# Tuning an antibody against sporulation initiation phosphotransferase F

A glutamate on a surface loop sits at the center of this site on sporulation initiation phosphotransferase F from Bacillus subtilis. Both chains of our starting antibody Fv, VH and VL, reach toward it. The structures and binding effects described here are computed estimates, and confirming them would take experiments.

Target: MMNEKILIVDDQYGIRILLNEVFNKEGYQTFQAANGLQALDIVTKERPDLVLLDMKIPGMDGIEILKRMKVIDENIRVIIMTAYGELDMIQESKELGALTHFAKPFDIDEIRDAVKKYLPLKSN

Starting antibody: VH: QVQLVQSGAEVKKPGASVKVSCKAFGYTFTFGSQHWVRQAPGQGLEWVGWINPLYGITNYAQKFQGRVTMTRDTSISTAYMELSRLRSDDTAVYYCARFLVSEEPKYIWGQGTMVTVSS VL: DIQMTQSPSSVSASVGDRVTIACRASESRRPYFNWYQQRPGKAPQLLIYAASNKASGVPSRFSGSGSGTDFTLTINSLQPEDFATYYCQQTKGNVFTFGGGTKLEIK

Folding the sequences together gives this model.
């Protein structure tokens, strides 16, 4: 049986590995991307059910990546990660279908709880 | 509050074209795809295709390739579906539907437009 | 292409009955699976999204369940307004695939 799929997009290796291990341990199938082009390639090929998207990757237009993901599959759940105080980007992301946001540095437990809320694994 | 309002019923002869409109209210029109679905009398639901209003990108079901054109006018938040070379078996109610970005990720539907194709 | 097989095609039942409608999707997953109710002359109305979440305003007697390729809609204690046609739908990749429908008729 295939498990629900999560794509983690963050240029920081340590963050990608941390989140990958957290969600793999929870039973999700996990994928990692270091930049927007890798992210869009994985979205196209693997069709993840949820994307954790760091909006502050250098050289990446996070809003454009979000728009392009939604053209591929508008049902993909997206949670963004931002810098503190990015109110305009948070608002635009929500209008584009982002479910919620987290400022870095983030609380792992809160992100885990949000993913479980928006992409619950098969029920008991 | 959030709704899709479609143009009125149409009666057409075989060989003609029909253009149905779908106006969006209560959300940002360019975010999310605009789908079209039809239903012949007494039959099930049949997907026709979608248009992304932001980029104008379209995807049509194979059955309709070459006969359907989907367009939009972002200045008036309206999507259009035009079906050409009409046949009697194109008689159907045509619905538009959109993904509503909210706490409930779901699709909302217009009221439907009856298109009757008869001699 | 995703295959959607909905059964039965019709069912006769009485007010108060429990009815179960099945839909098999060749490769759908829970996040993309929906159920609709359509009353005669009306647009389809969403009942269940993501396999098991009731849409706003949907009575508690409606429930959805399923995993893998097999999904069900259950209506407990049928009411007169529940006699309608029901459709399963999947939406992965922005492509709609519908089941053939189940007409629920009063016995």
């Amino acid at each position: 049986m295939m498990n629900e799929k999560i794509l983690i997009v963050d240029d920081q290796y340590g963050i990608r590995i941390l989140l990958n291990e957290v969600f793999n341990k929870e039973g999700y199938q996990t994928f990692q991307a270091a930049n927007g082009l890798q992210a869009l390639d994985i979205v196209t090929k693997e069709r993840p059910d949820l994307v954790l998207l760091d909006m502050k990757i250098p050289g990446m237009d996070g809003i454009e990546i979000l728009k392009r993901m939604k053209v591929i599959d508008e049902n993909i759940r997206v949670i963004i990660m931002t810098a503190y105080g990015e109110l305009d980007m948070i608002q635009e992301s929500k209008e584009l279908g982002a479910l919620t946001h987290f400022a870095k540095p983030f609380d792992i437990d809160e992100i885990r709880d949000a993913v479980k809320k928006y992409l619950p694994l098969k029920s008991n | 509050q959030v709704q899709l309002v479609q143009s009125g019923a149409e009666v057409k002869k075989p060989g003609a074209s029909v253009k149905v409109s779908c106006k969006a209210f209560g959300y940002t029109f360019t975010f999310g795809s605009q789908h079209w679905v039809r239903q012949a009398p007494g039959q099930g639901l049949e997907w026709v295709g979608w248009i992304n209003p932001l980029y104008g990108i379209t995807n049509y079901a194979q059955k309709f390739q070459g006969r359907v054109t989907m367009t939009r006018d972002t200045s008036i938040s309206t999507a259009y579906m035009e079906l050409s070379r009409l046949r009697s078996d194109d008689t159907a109610v045509y619905y538009c539907a959109r993904f509503l970005v909210s706490e409930e990720p779901k699709y909302i539907w217009g009221q439907g437009t009856m298109v009757t194709v008869s001699s | 292409d995703i295959q959607m097989t909905q059964s039965p095609s019709s069912v006769s039942a009485s007010v108060g009955d429990r009815v179960t409608i099945a839909c098999r999707a060749s490769e759908s997953r829970r996040p993309y699976f929906n159920w609709y109710q359509q009353r005669p002359g009306k647009a389809p109305q969403l009942l269940i999204y993501a396999a098991s979440n009731k849409a706003s305003g949907v009575p508690s007697r409606f429930s959805g369940s399923g995993s893998g390729t097999d999904f069900t809609l259950t209506i407990n204690s049928l009411q007169p307004e529940d006699f309608a046609t029901y459709y399963c739908q999947q939406t992965k990749g922005n492509v709609f695939t519908f089941g053939g429908g189940t007409k629920l008729e009063i016995k």

Numbering runs sequentially along each chain rather than following an antibody scheme. Antibody residues carry a VH or VL label, and unlabeled residues, such as that glutamate, E74, belong to the target. Each step modifies the best design so far, called the baseline, and is compared with it.

Step 1. VH S33H replaces a CDR-H1 serine whose backbone hydrogen-bonds to E74. Predicted affinity is about the same, so the baseline stays. Histidine keeps that bond, rests against V71 and E74, and bonds to the V71 backbone. Meanwhile VH Y107 loses hold of E74, so gains and losses may cancel.

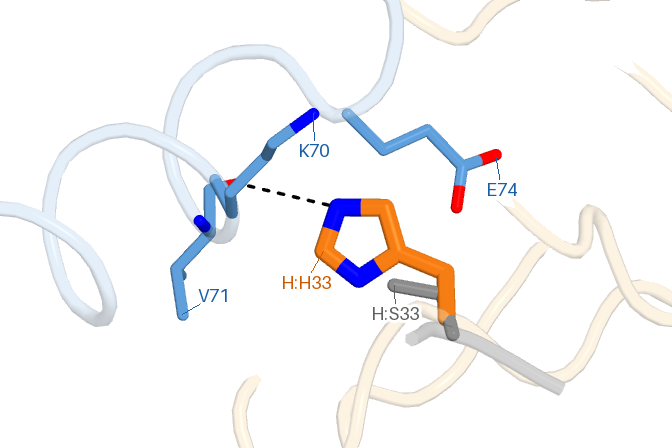
VH S33H is shown with the old side chain in gray, the new one in orange, and target residues K70, V71 and E74 in blue. These views use one predicted model apiece and draw its polar contacts as dashes; the description keeps to bonds found in a majority of the models.

Step 2. VL G93H adds a side chain to a CDR-L3 glycine that bonds to D73 through its backbone. Predicted affinity hardly moves, and glycine stays. Histidine finds no lasting partner, and the antibody shifts, trading some E74 contacts for others at K67, V71 and L96.

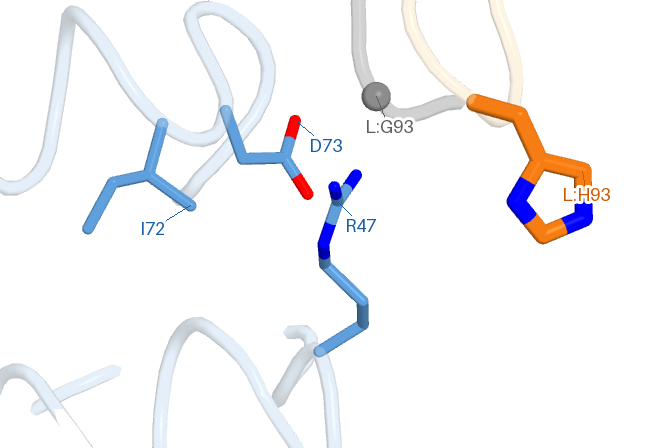
VL G93H appears beside target R47, I72 and D73.

Step 3. VL P31N/Y32H changes neighbors in CDR-L1. The proline lies against D49, R77 and L119, with a backbone bond to R77, while the tyrosine bonds to D49 and touches N75. Predicted affinity is probably lower, and the pair is set aside. In a shifted pose, histidine bonds to D49 and R77, but asparagine only grazes the surface. Lost nonpolar packing could be responsible, though the two effects cannot be separated.

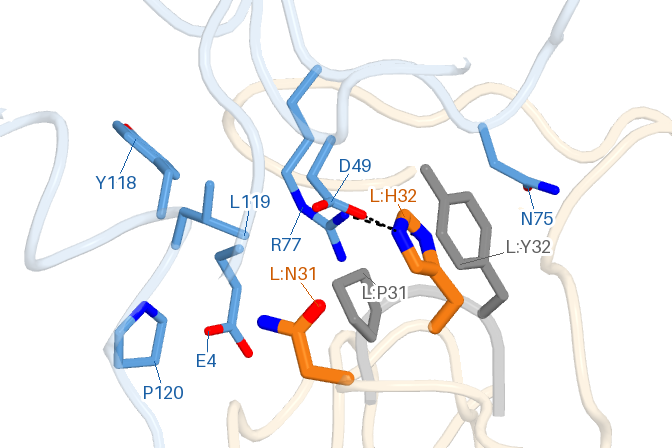
VL P31N/Y32H is shown with target residues including D49, N75, R77 and L119.

Step 4. VH Y107H swaps out a CDR-H3 tyrosine that hydrogen-bonds to E74 and N75. Predicted affinity is essentially unchanged, leaving the baseline in place. The shorter histidine makes no steady contact, but the antibody resettles with VH N52 and VH I57 against V71, which may compensate.

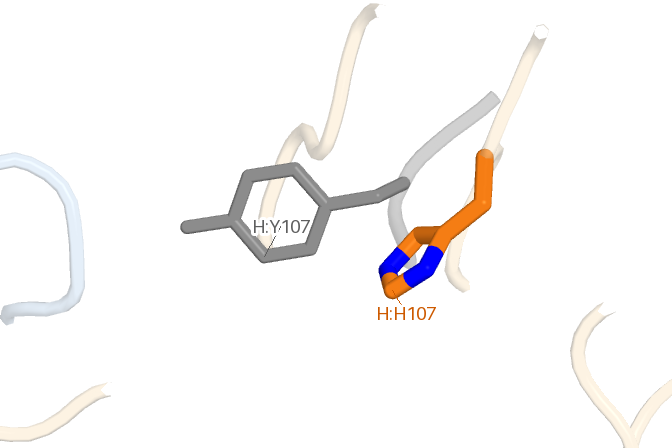
VH Y107H is shown with the old binder overlaid on the new pose and no target residue near enough to draw.

Step 5. VH P105E puts glutamate in place of a CDR-H3 proline that only brushes R77. Predicted affinity decreases sharply, so proline stays. The variant cannot be placed reliably on the target. An acid near arginine looks attractive, but proline restricts the backbone and may be holding this loop in shape.

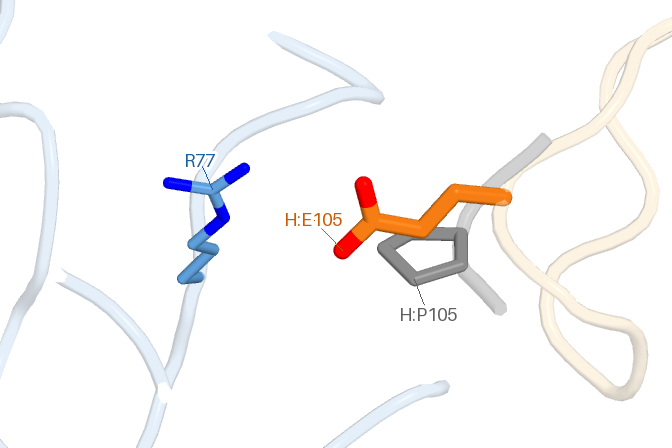
VH P105E is drawn with target R77.

Step 6. VH I57V/V101L alters a CDR-H2 isoleucine that grazes V71 and a CDR-H3 valine that rests on G97. Predicted affinity increases, and the pair enters the baseline. The pose shifts: VH V57 fits against V71, VH L101 reaches N75 and R77, and VH E103 forms a salt bridge with K117. Resizing these nonpolar side chains plausibly improves the fit, although neither can take the credit alone.

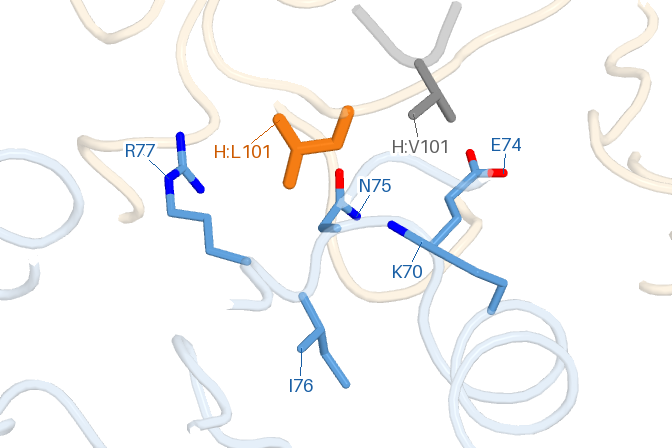
VH V101L is shown near target K70, E74, N75, I76 and R77, with the old binder overlaid on the new pose.

Step 7. VH E104L/VL P31G changes a CDR-H3 glutamate with no stable target contact and the CDR-L1 proline whose backbone bonds to R77. Predicted affinity is far lower, and neither substitution is kept. No reliable binding pose emerges. Glycine may loosen its loop, or leucine may be a poor replacement for a charged residue, but this step cannot tell us which.

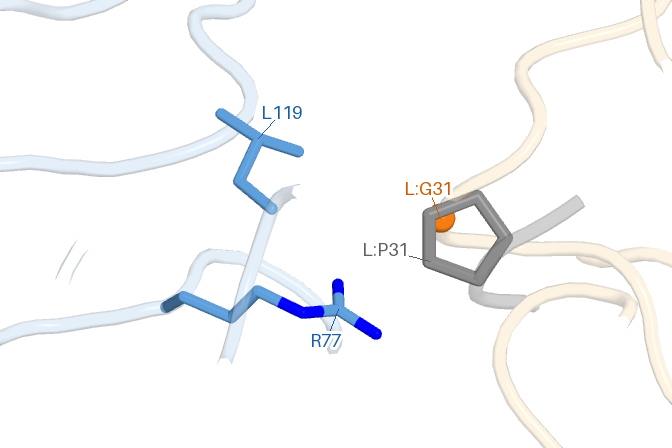
VL P31G appears with target R77 and L119.

Step 8. VL P31L replaces the same proline, with its backbone bond to R77, on its own. Predicted affinity is higher, making this the baseline. Leucine nestles against D49 and L119, and VL N94 regains a bond to the V71 backbone. A nonpolar side chain seems to suit the patch by L119. That would also fit the asparagine and glycine results, although each involved a second substitution.

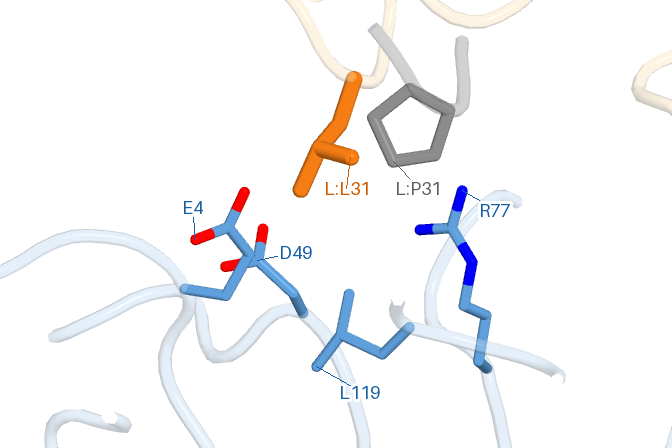
VL P31L is shown among target E4, D49, R77 and L119.

Step 9. VH Q34M/VL F96W changes a CDR-H1 glutamine with no steady target contact and a CDR-L3 phenylalanine that skims E74. Predicted affinity increases, and both are carried forward. Methionine also lacks a steady contact and tryptophan still only skims E74, though VH L100 returns to G97. The contacts do not readily explain the gain, which might come from packing within the antibody.

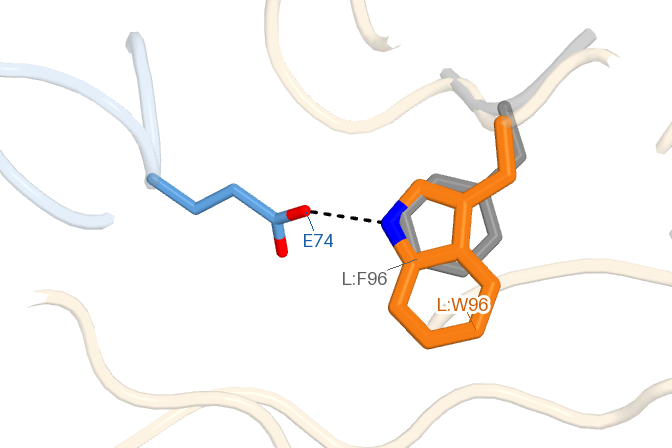
VL F96W is drawn beside target E74.

Step 10. VH F99K puts lysine where a CDR-H3 phenylalanine lies against E74 and N75. Predicted affinity decreases, so the ring stays. Lysine bonds to N75 but forms no salt bridge with E74, and VH S33 loses its bond to that glutamate. The ring's broad surface apparently serves this loop better than a flexible positive charge.

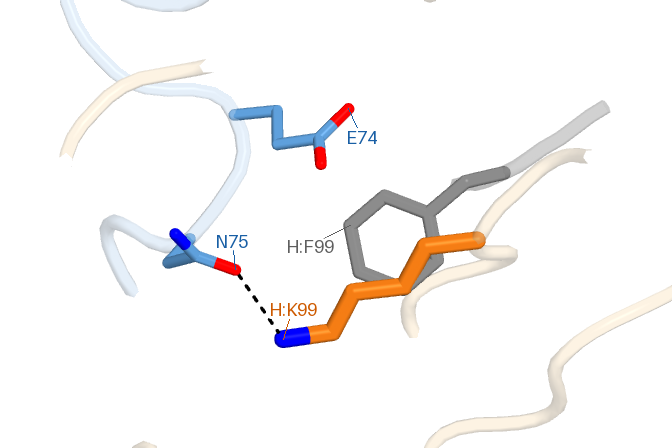
VH F99K is shown with target E74 and N75.

Step 11. VL T91Y enlarges a CDR-L3 threonine that touches N75 only lightly in the current baseline. The result is a much lower predicted affinity, and threonine is retained. Tyrosine both bonds to N75 and presses against it, so its contacts do not explain the loss. The large ring may crowd neighboring antibody loops.

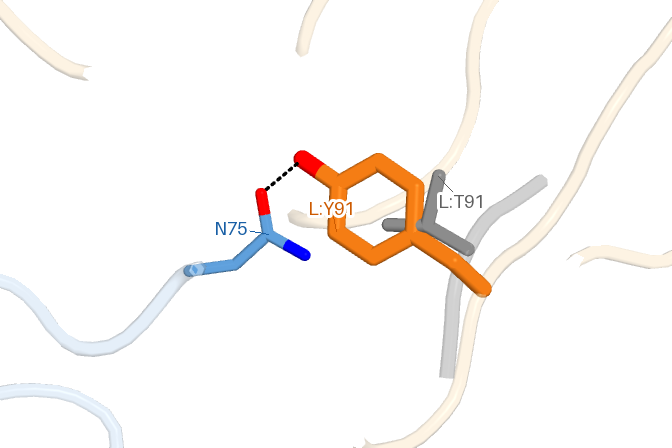
VL T91Y appears next to target N75.

Step 12. VH F31M replaces the CDR-H1 phenylalanine resting on the helical residues E95 and L96. Predicted affinity stays roughly level, and the baseline stands. Methionine covers the same residues, suggesting that an aromatic ring is unnecessary here. New salt bridges from VL K92 to D49 and D73 bring no evident net benefit.

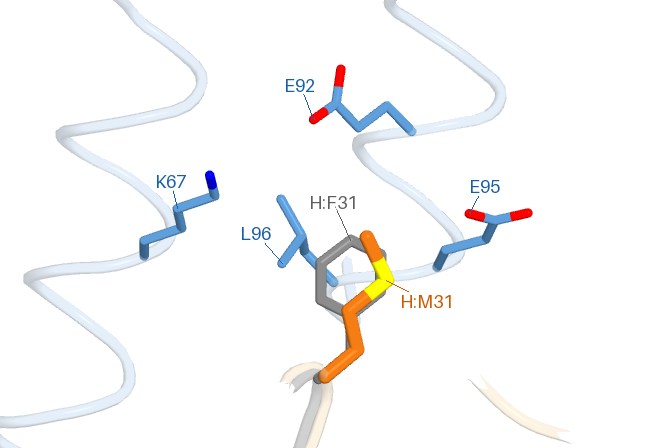
VH F31M is shown with target K67, E92, E95 and L96.

Step 13. VH F31V exchanges that same phenylalanine, on E95 and L96, for a small branched side chain. Predicted affinity is higher, and valine joins the baseline. It keeps only the L96 contact, so added contacts cannot explain the gain. Since methionine merely matches phenylalanine, a compact nonpolar group may be easier to accommodate than either larger one.

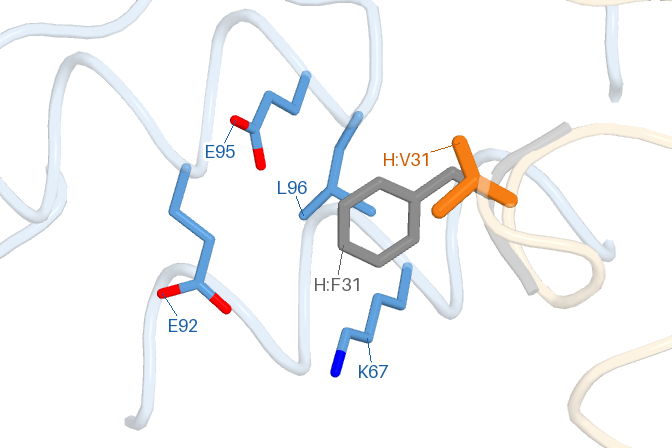
VH F31V is drawn with target K67, E92, E95 and L96.

Step 14. VL N94L replaces a CDR-L3 asparagine that hydrogen-bonds to the backbone of V71 and E74. Predicted affinity decreases, and asparagine stays. Leucine makes only glancing contact with R47 and the stretch from V71 to E74, while VH Y55 loses its packing against K67 and R68. Leucine is similar in size, but its side chain cannot hydrogen-bond, which likely accounts for the loss.

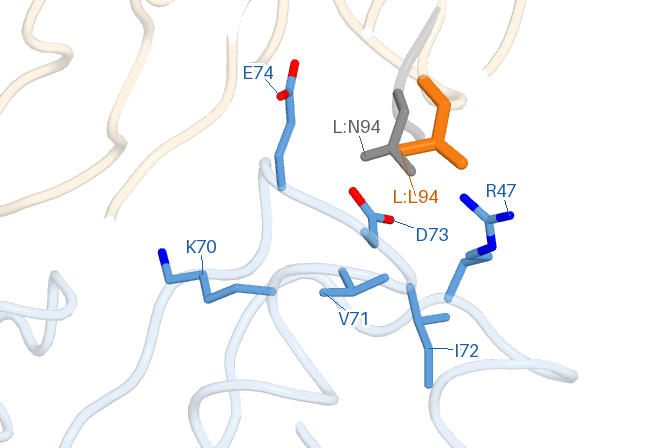
VL N94L appears with target R47 and K70 through E74.

The best design overall combines VH F31V/Q34M/I57V/V101L with VL P31L/F96W. Its predicted affinity is far higher than the starting antibody's, and its interface is modelled with confidence.

Final antibody: VH: QVQLVQSGAEVKKPGASVKVSCKAFGYTFTVGSMHWVRQAPGQGLEWVGWINPLYGVTNYAQKFQGRVTMTRDTSISTAYMELSRLRSDDTAVYYCARFLLSEEPKYIWGQGTMVTVSS VL: DIQMTQSPSSVSASVGDRVTIACRASESRRLYFNWYQQRPGKAPQLLIYAASNKASGVPSRFSGSGSGTDFTLTINSLQPEDFATYYCQQTKGNVWTFGGGTKLEIK

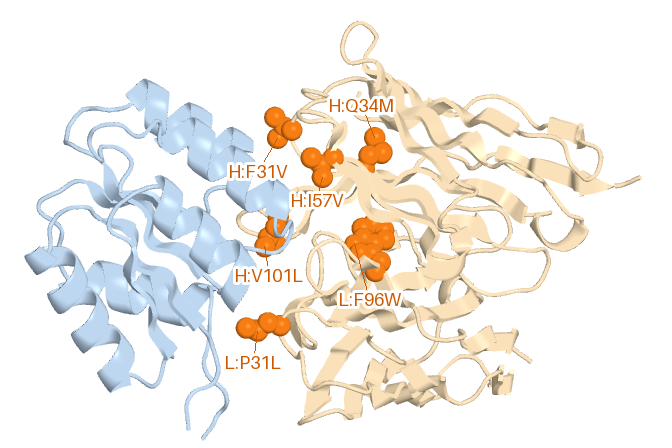
The final complex shows the target in pale blue and the antibody in pale orange, with side chains that differ from the start as orange spheres.

So what does this target want? At the center, the predictions favor a mix of hydrogen bonds and packing around E74 and N75. In the final model, VH S33, VH H35 and VL W96 bond to E74, and VH F99 lays an aromatic ring against it. The small, polar VL T91 bonds to N75, and the amide of VL N94 holds the nearby target backbone.

Around that center, they favor well-sized nonpolar side chains: compact VH V31 on L96, VL L31 on L119, and the pair VH V57 and VH L101 on V71 and N75. Tyrosines at VH 55 and VL 32 add hydrogen bonds to E64 and D49.

The predictions disfavor lysine at VH 99, a bulky ring at VL 91, a nonpolar replacement at VL 94 and glutamate in place of VH P105. They also give little reason to chase extra contacts, since a variant can touch more of the target and still have lower predicted affinity.